Engineer: What surface does the binder cover? The target is a Bet v I/major latex protein domain-containing protein from Caesalpinioideae, and the binder is a 71-residue miniprotein.

Target sequence: MVSTLEEDLELKTSAVKFLEIFATRTYELATISPDIIQSLQITSGDWGTVGFTFLVHYTVDGVPQVAKEVVESINLIDLSITFRVIEGDLLDVYNSFRFLLKLTPNILSGSVLHWTLEYEKPSNDTPDPTSLMKEVIQVSKDVDAFVGSLI

Starting binder: NSSSAGLPEETQLQYFKAVVAPFLKVREAAKKDPSIDTKKAMKDLRKDLESYAPNIPKTNPELQELLKKIQ

This is the structural model for those sequences.
Amino acid sequence: MVSTLEEDLELKTSAVKFLEIFATRTYELATISPDIIQSLQITSGDWGTVGFTFLVHYTVDGVPQVAKEVVESINLIDLSITFRVIEGDLLDVYNSFRFLLKLTPNILSGSVLHWTLEYEKPSNDTPDPTSLMKEVIQVSKDVDAFVGSLI
Amino acid sequence: NSSSAGLPEETQLQYFKAVVAPFLKVREAAKKDPSIDTKKAMKDLRKDLESYAPNIPKTNPELQELLKKIQ
């Protein structure tokens, strides 16, 4: 059974400028949010191209983690990106795991960020990834601050 | 000092199209509500052209269509 965890965040920056960091400048995440993302290295494909893969070392609740992810889709009409976990610590806990990013531009300024974590639990006793979502939201706040400072 | 110049021309165009769409909505709204000021939105859009499509030739027909829509 597929489970989801959803969280919204109000951003000061435009949807496209925020999305660009995750889609094409993903390596910047380790510089932008180093307390959470320690390294992010491309493993196949080219940055910004659908299907590229990367290896990320990150921290959740002070515990080092690793994941290899593929960018499954980038949709510039819907302003969405899907990252699928293909290897790493999350797949020791879940049978499948995806991060879904979507942005909704505000008319005046800024945007709303929608994160969905989509995961398959091997049993009903498997916990929801609430600590991971907390870190995802903090990375997003750090990116918003970083993009806003580039004026 | 980072630049989107390393991205394919088609990808640069896709990003610029993504920022043009919300601007067109603001302009349509401004036709009905004179209190909506499009000058800042147009200024921001010109900066976005430089950021997302810096290497697209001015003769590119898809770029020309987008530029026509905004002016």
């Amino acid at each position: 059974m597929v489970s989801t965890l959803e969280e919204d965040l109000e951003l000061k920056t435009s949807a496209v400028k925020f999305l660009e960091i995750f889609a094409t400048r993903t390596y910047e995440l380790a510089t932008i949010s180093p307390d959470i993302i320690q390294s992010l290295q491309i493993t196949s494909g080219d940055w910004g191209t659908v299907g590229f893969t990367f290896l990320v070392h990150y921290t959740v609740d002070g515990v080092p983690q690793v994941a290899k992810e593929v960018v499954e889709s980038i949709n510039l009409i819907d302003l969405s990106i899907t990252f699928r976990v293909i290897e790493g610590d999350l797949l020791d806990v879940y049978n499948s795991f995806r991060f879904l990013l979507k942005l909704t531009p505000n008319i005046l300024s800024g945007s709303v960020l929608h994160w969905t974590l989509e995961y398959e639990k091997p049993s009903n006793d498997t916990p929801d990834p609430t600590s991971l979502m907390k870190e995802v939201i903090q990375v997003s706040k750090d990116v918003d601050a970083f993009v806003g400072s580039l004026i | 000092n980072s630049s989107s110049a390393g991205l394919p021309e088609e990808t640069q165009l896709q990003y610029f199209k993504a920022v043009v769409a919300p601007f067109l909505k603001v302009r349509e709204a401004a036709k009905k509500d004179p209190s909506i000021d499009t000058k800042k939105a147009m200024k921001d859009l010109r900066k976005d052209l430089e950021s997302y499509a810096p290497n697209i030739p001015k003769t590119n027909p898809e770029l020309q269509e987008l530029l026509k829509k905004i002016q």

Analyst: It covers a helical patch of mixed charged and nonpolar side chains, plus a nearby loop. The binder's Leu7 rests on the target's Thr24, its Tyr15 on Leu19, Glu20, Thr24 and Leu76, and its Val19 on Val16. Its Asp48 forms a salt bridge with the target's Lys17, while its Tyr52 lies against Val16 and hydrogen-bonds to Glu20. All structures and effects here come from comparing computed models, and none is measured. Each variant builds on the working design, the best so far, and is judged against it.

Engineer: What happens with glutamine in place of the binder's Leu7, in the opening loop, and tryptophan in place of Ala18, in helix 1?

Analyst: The predicted effect is strongly negative, so both changes are dropped. Leu7 had covered the target's Thr24, and Ala18 had just grazed Val16, Leu76 and Leu79. The variant cannot be placed reliably. Lost nonpolar contact or crowding by the large ring could be responsible.

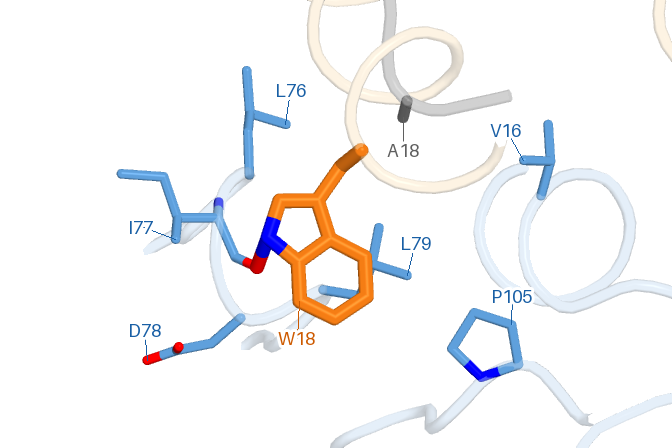
Tryptophan in place of Ala18 near the target's Val16, Leu76 and Leu79, with the old side chain gray, the new one orange and target residues blue. Throughout, dashed lines are the polar contacts of just the one model drawn; some don't hold up in repeat predictions, and the text doesn't count them.

Engineer: And proline in place of Ser3, in that loop, with glutamate in place of Lys25, in helix 1?

Analyst: The predicted effect is positive, and both enter the working design. Neither old residue had a lasting contact. Now Pro3 meets the target's Glu20, and Glu25 its Ile107. The binder's Val26 and Ala41 also reach Ile107 and Leu108, and Tyr15 trades packing against Thr24 for a hydrogen bond. The broader footprint may explain the gain, though neither change can be credited alone.

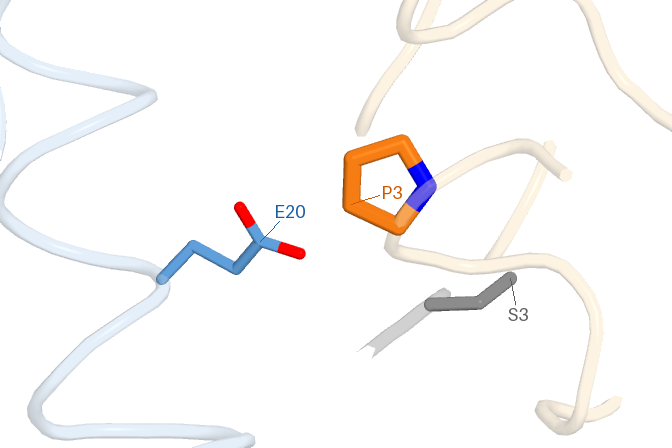
Proline in place of Ser3 beside the target's Glu20, with the old binder laid onto the new pose.

Engineer: What about threonine in place of Asp48, in helix 2?

Analyst: This has a large negative predicted effect. The salt bridge to the target's Lys17 needs a negative charge, which threonine lacks, and no dependable binding arrangement emerges. That suggests the carboxylate helps anchor the binder, so Asp48 stays.

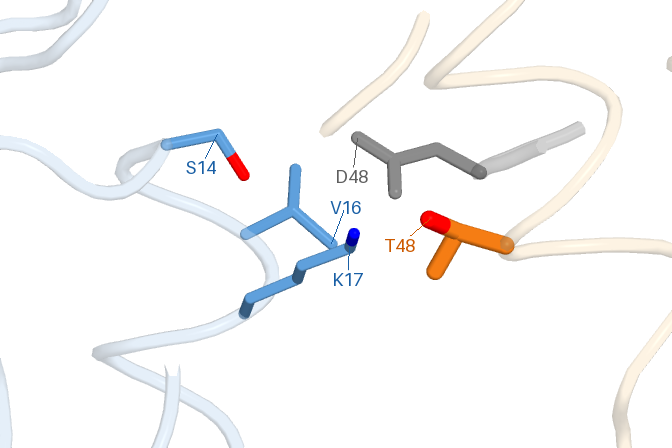
Threonine in place of Asp48 near the target's Ser14, Val16 and Lys17.

Engineer: Suppose we put alanine in place of Leu7, tryptophan in place of Tyr15 in helix 1, and glutamine in place of Glu25.

Analyst: The predicted effect is sharply negative, and none is kept. Leu7 had touched the target's Thr24, Glu25 its Ile107, and Tyr15 its Val16, Glu20 and Leu76, with a hydrogen bond to Thr24. The binder's position is now uncertain. Tryptophan is bulkier and lacks tyrosine's hydroxyl, but the other changes could matter as much.

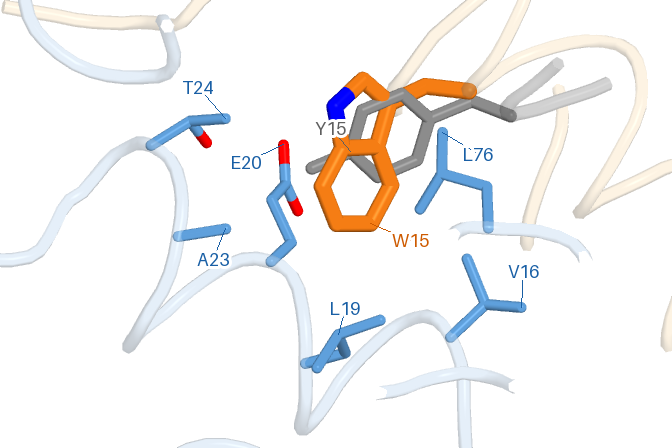
Tryptophan in place of Tyr15 among the target's Val16, Glu20, Thr24 and Leu76.

Engineer: How does threonine in place of Val19, in helix 1, fare?

Analyst: Its predicted effect is strongly positive, and it joins the working design. Valine sat against the target's Val16, whereas threonine, similar in shape but polar, only brushes it. The binder's Ala18 settles onto Val16, Pro22 onto Pro105 and Tyr15 back onto Thr24. Meanwhile its Pro3 leaves Glu20, Gln14 leaves Leu76 and Glu25 leaves Ile107. Perhaps a lighter touch here lets the helix seat better.

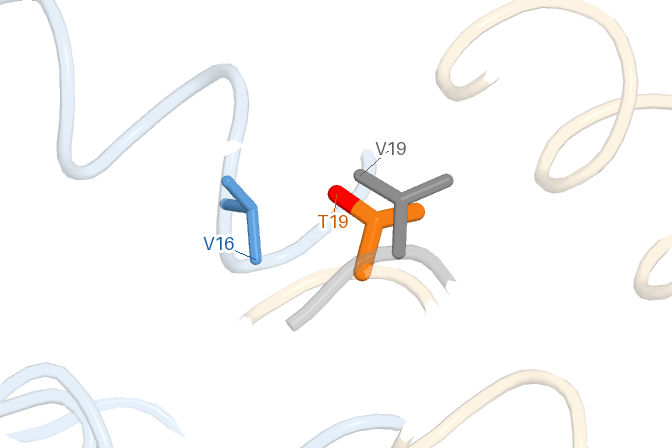
Threonine in place of Val19 beside the target's Val16.

Engineer: What of tyrosine in place of Ala18 and phenylalanine in place of Val26, both in helix 1?

Analyst: Together they give a large negative predicted effect and are discarded. Ala18 had fitted against the target's Val16, and Val26 against Ile107. With aromatic rings there, the model finds no convincing placement, possibly because one or both sites lack room.

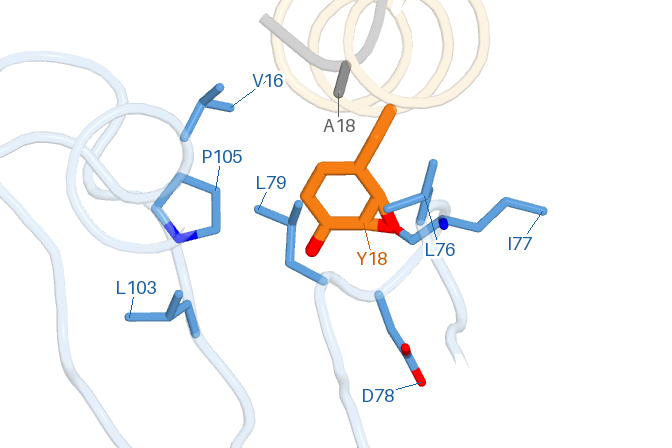
Tyrosine in place of Ala18 near the target's Val16, Leu76 and Pro105.

Engineer: And tyrosine in place of Asp37, in the loop before helix 2?

Analyst: The predicted effect is heavily negative, so aspartate remains. Either residue only skims the target's Leu108. Yet the binder's Pro22 loses Pro105, Lys40 loses Ser109, and Ala41 loses its backbone hydrogen bond with Leu108. Aspartate often stabilizes the start of a helix, so it may hold this region in shape.

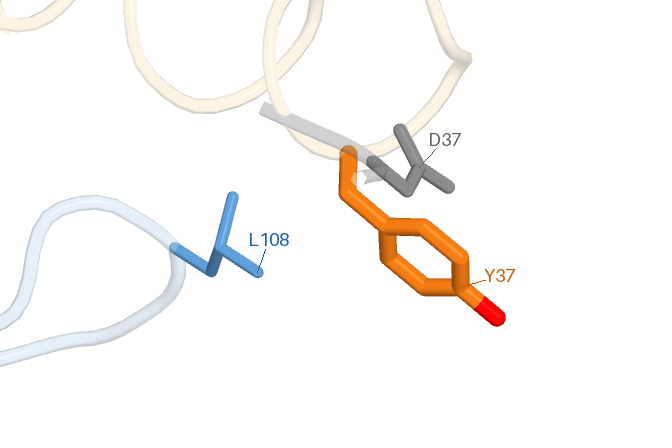
Tyrosine in place of Asp37 beside the target's Leu108.

Engineer: Consider glutamate in place of Pro3, isoleucine in place of Val26, and tyrosine in place of Leu49, in helix 2.

Analyst: The set is rejected, with a strongly negative predicted effect. Pro3 had touched the target's Leu150 and made a backbone hydrogen bond to Arg25, while glutamate merely leans on Arg25. Position 26 keeps Ile107, and position 49 has no stable contact either way. The binder shifts, its Thr19 gaining Val16 as Ala18 loses it, and its hold on Pro105 and Ser109 goes. The cause could lie with any of the changes.

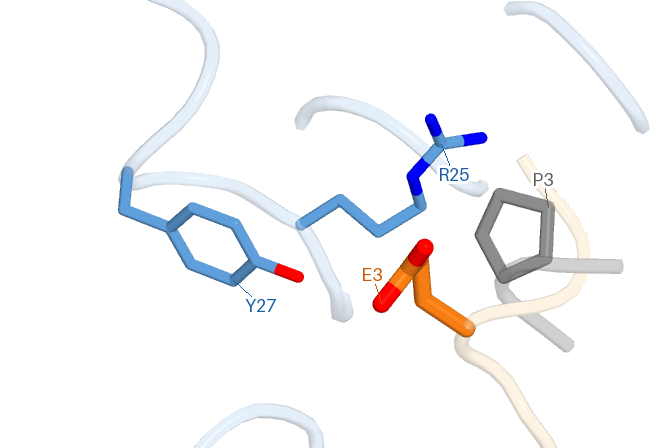
Glutamate in place of Pro3 near the target's Arg25 and Tyr27, with the old binder laid onto the new pose.

Engineer: What about asparagine in place of Ser2 in the opening loop, asparagine in place of Pro22 in helix 1, and leucine in place of Met42 in helix 2?

Analyst: Here the predicted effect is positive, and all three pass into the working design. Position 2 still grazes the target's Lys17, position 22 still meets Pro105, and position 42 still lacks a regular partner. The contacts don't explain the gain. Removing a proline may steady the helix, but that change is not isolated.

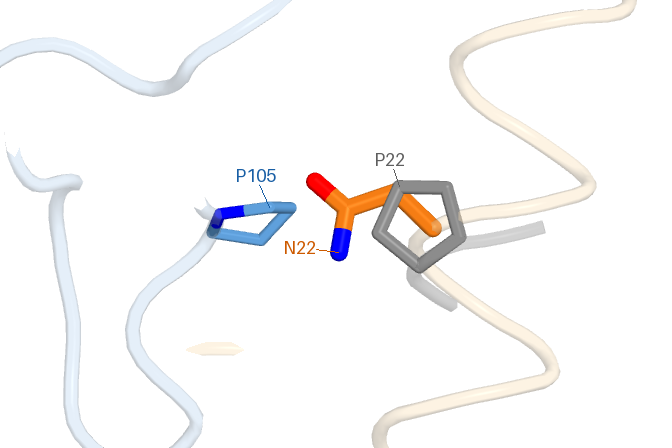
Asparagine in place of Pro22 beside the target's Pro105.

Engineer: What does phenylalanine in place of Tyr52, in helix 2, do?

Analyst: It has a large negative predicted effect, so tyrosine stays. The ring still lies against the target's Lys17 and Glu20 and adds Val16, but without the hydroxyl it cannot hydrogen-bond to Glu20. The binder's Pro3 also loses Arg25 and Leu150, and Ser4 its hydrogen bond to Lys17. The hydroxyl seems to help organize this end of the interface.

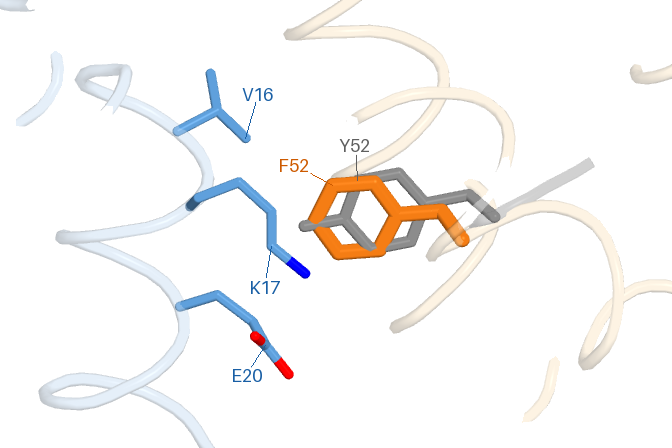
Phenylalanine in place of Tyr52 by the target's Val16, Lys17 and Glu20.

Engineer: And leucine in place of Pro3, with glutamine in place of Ser51, in helix 2?

Analyst: The predicted effect is negative, and neither is adopted. Leucine keeps proline's contacts with the target's Arg25 and Leu150, adding Phe146 and a backbone hydrogen bond to Arg25. Glutamine bonds to Lys17 as serine did. These contacts don't account for the decline, though both new residues are more flexible and may cost more to hold still.

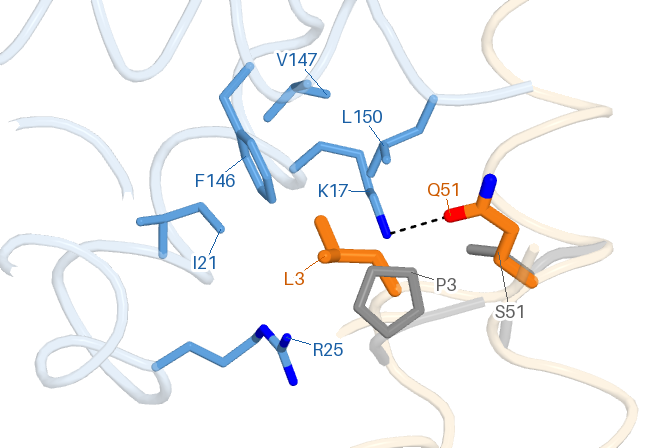
Leucine in place of Pro3 and glutamine in place of Ser51 near the target's Lys17, Arg25, Phe146 and Leu150.

Engineer: How about valine in place of Ala18?

Analyst: That is negative in predicted effect, so alanine is retained. Valine keeps the target's Val16 and reaches Leu76, and the binder's Tyr52 gains Val16. However, its Tyr15 loses Leu76 and Asn22 loses Pro105. Even modest extra bulk appears to displace neighboring contacts, which fits the tryptophan and tyrosine variants.

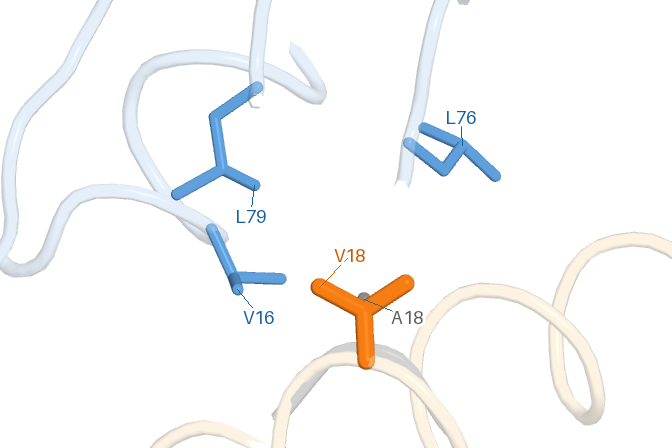
Valine in place of Ala18 near the target's Val16, Leu76 and Leu79.

Engineer: What if leucine goes in place of Tyr52?

Analyst: The predicted effect is steeply negative, and Tyr52 stays. Tyrosine lay against the target's Lys17 and bonded to Glu20, whereas leucine hardly reaches Glu20. As with phenylalanine, the binder's Pro3 loses Arg25 and Leu150, and Ser4 its bond to Lys17. The shared pattern points to the missing hydroxyl.

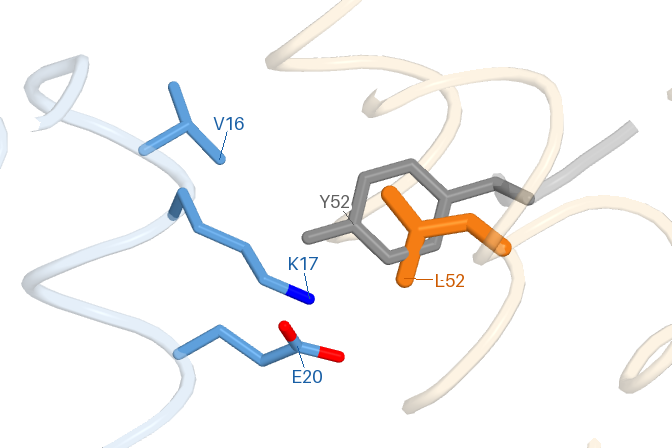
Leucine in place of Tyr52 by the target's Val16, Lys17 and Glu20.

Engineer: Take glutamate in place of Pro3, isoleucine in place of Thr19, and leucine in place of Lys69, in helix 3.

Analyst: A large negative predicted effect rules out the combination. Glutamate gives up proline's contact with the target's Leu150 and scarcely meets Arg25. Isoleucine presses on Val16, which threonine only brushed, and position 69 remains without a steady partner. The binder's Ser4 loses its hydrogen bonds to Lys17 and Glu20, and Leu7 loses Arg25. The opening loop seems to loosen, though no single change can be blamed.

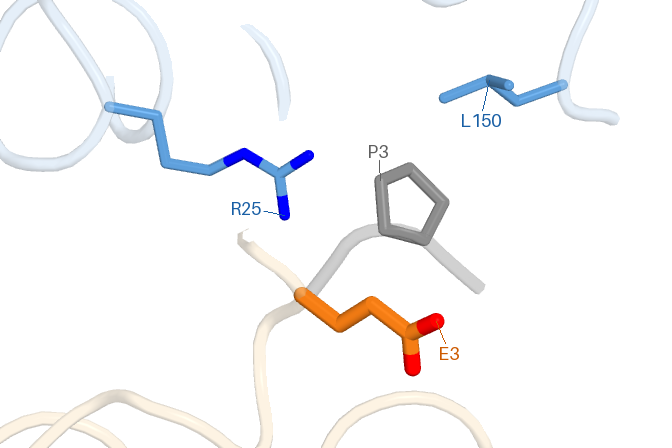
Glutamate in place of Pro3 near the target's Arg25 and Leu150.

Engineer: What about leucine in place of Ala18, lysine in place of Val26, and valine in place of Ile36, in the loop after helix 1?

Analyst: Their predicted effect is strongly negative, and the working design is unchanged. Leucine adds the target's Leu76 to Val16. Lysine trades valine's packing against Ile107 for a hydrogen bond to its backbone and contact with Leu108, while the shortened residue 36 loses Ile107. The binder shifts, its Gln14 and Tyr15 gaining contacts as Pro3 and Ser4 lose some. Crowding at 18 or poorer nonpolar cover of Ile107 could contribute.

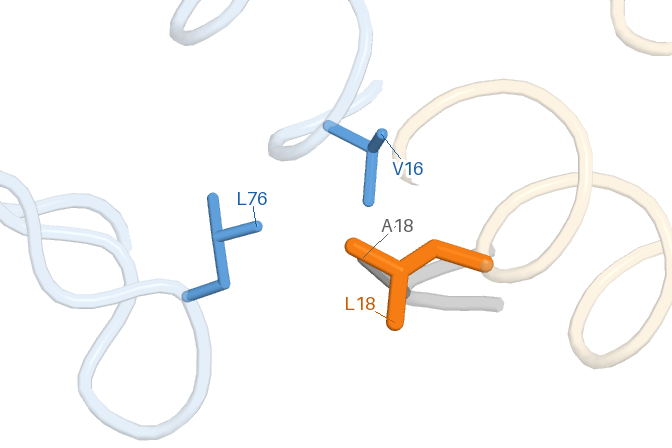
Leucine in place of Ala18 beside the target's Val16 and Leu76.

Engineer: And methionine in place of Thr19, with leucine in place of Asp37?

Analyst: The predicted effect is severely negative, so neither carries forward. The old residues only skimmed the target's Val16 and Leu108, yet the variant has no trustworthy placement. Methionine may be too long, or the loop may need aspartate, as the tyrosine variant at 37 suggests.

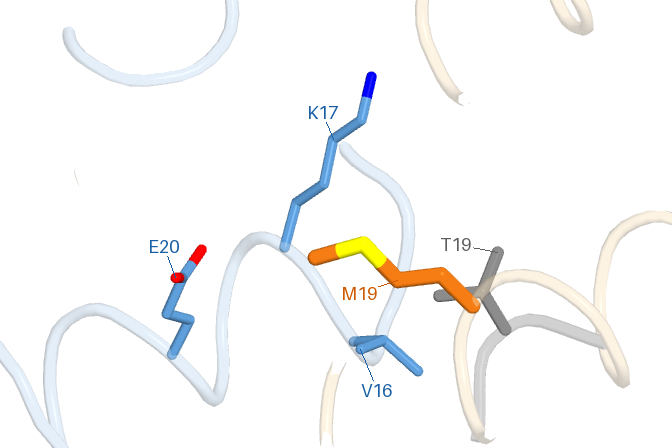
Methionine in place of Thr19 near the target's Val16, Lys17 and Glu20.

Engineer: Suppose we use alanine in place of Leu7, leucine in place of Asp48, and threonine in place of Ser51.

Analyst: These are set aside for a large negative predicted effect. The binder's Leu7 had spanned the target's Glu20, Thr24 and Arg25, Asp48 had bonded to Ser14 and touched Lys17, and Ser51 had bonded to Lys17. Now the binder sits differently, with Leu48 against the target's Ile77 and Asp78 and the other changed residues disengaged. Losing the polar anchors plausibly contributes.

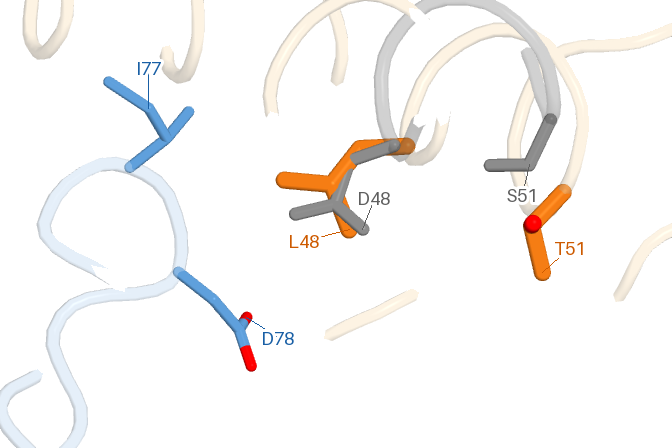
Leucine in place of Asp48 and threonine in place of Ser51, with the target's Ile77 and Asp78 drawn and the old binder laid onto the new pose.

Engineer: How do leucine in place of Thr19 and glutamine in place of Asn22 fare?

Analyst: The predicted effect is strongly negative, and both are dropped. Leucine bears more firmly on the target's Val16, and glutamine keeps Pro105. The binder shifts: its Pro3, Glu25 and Ile36 gain Glu20, Ile107 and Leu108 respectively, but Pro3 loses Leu150 and Ser4 its bonds to Lys17 and Glu20. The larger side chains may push helix 1 out of position.

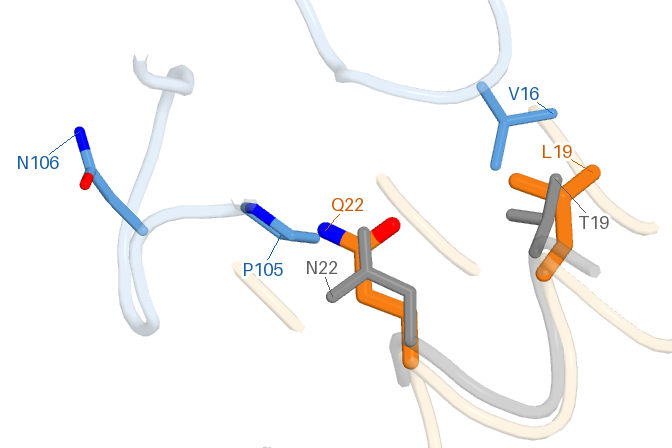
Leucine in place of Thr19 and glutamine in place of Asn22 near the target's Val16, Pro105 and Asn106.

Engineer: Which design comes out best overall?

Analyst: The working design carrying Asn2, Pro3, Thr19, Asn22, Glu25 and Leu42. Its interface is confidently modelled, and its predicted effect relative to the start is strongly positive.

Final binder: NNPSAGLPEETQLQYFKATVANFLEVREAAKKDPSIDTKKALKDLRKDLESYAPNIPKTNPELQELLKKIQ

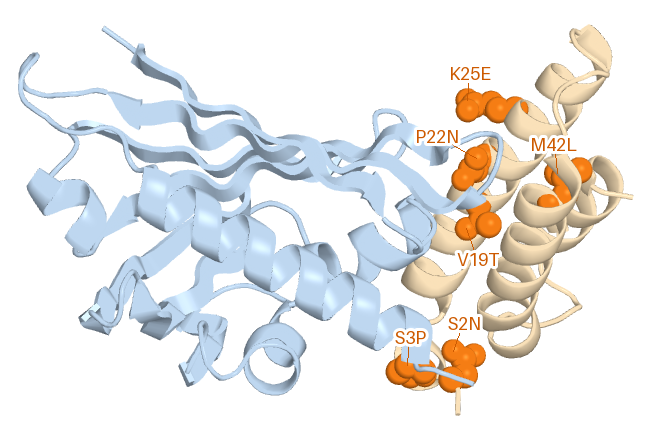
The whole final complex, with the target pale blue, the binder pale orange and the side chains that differ from the start as orange spheres.

Engineer: So what does this target want from a binder?

Analyst: The predictions favor polar partners around the target's Ser14, Lys17 and Glu20. The binder's Asp48 and the hydroxyl of Tyr52 have the clearest support, with Ser4 and Ser51 adding hydrogen bonds. Facing the target's Val16, they favor small residues: alanine at 18 and threonine at 19.

In the model, the binder's Tyr15 spans Val16, Glu20, Thr24 and Leu76, while Pro3 and Leu7 extend the cover to Leu150 and Arg25. Its nonpolar Val26, Ala29 and Ile36 surround the target's Ile107, and Asn22, Lys40 and Ala41 meet Pro105, Ser109 and Leu108. These preferences are less certain, since none of those positions is changed alone.

The predictions argue against added bulk at 18, and probably at 19, against purely nonpolar residues at 52, and against giving up aspartate at 48 or 37, even though Asp37 hardly meets the target.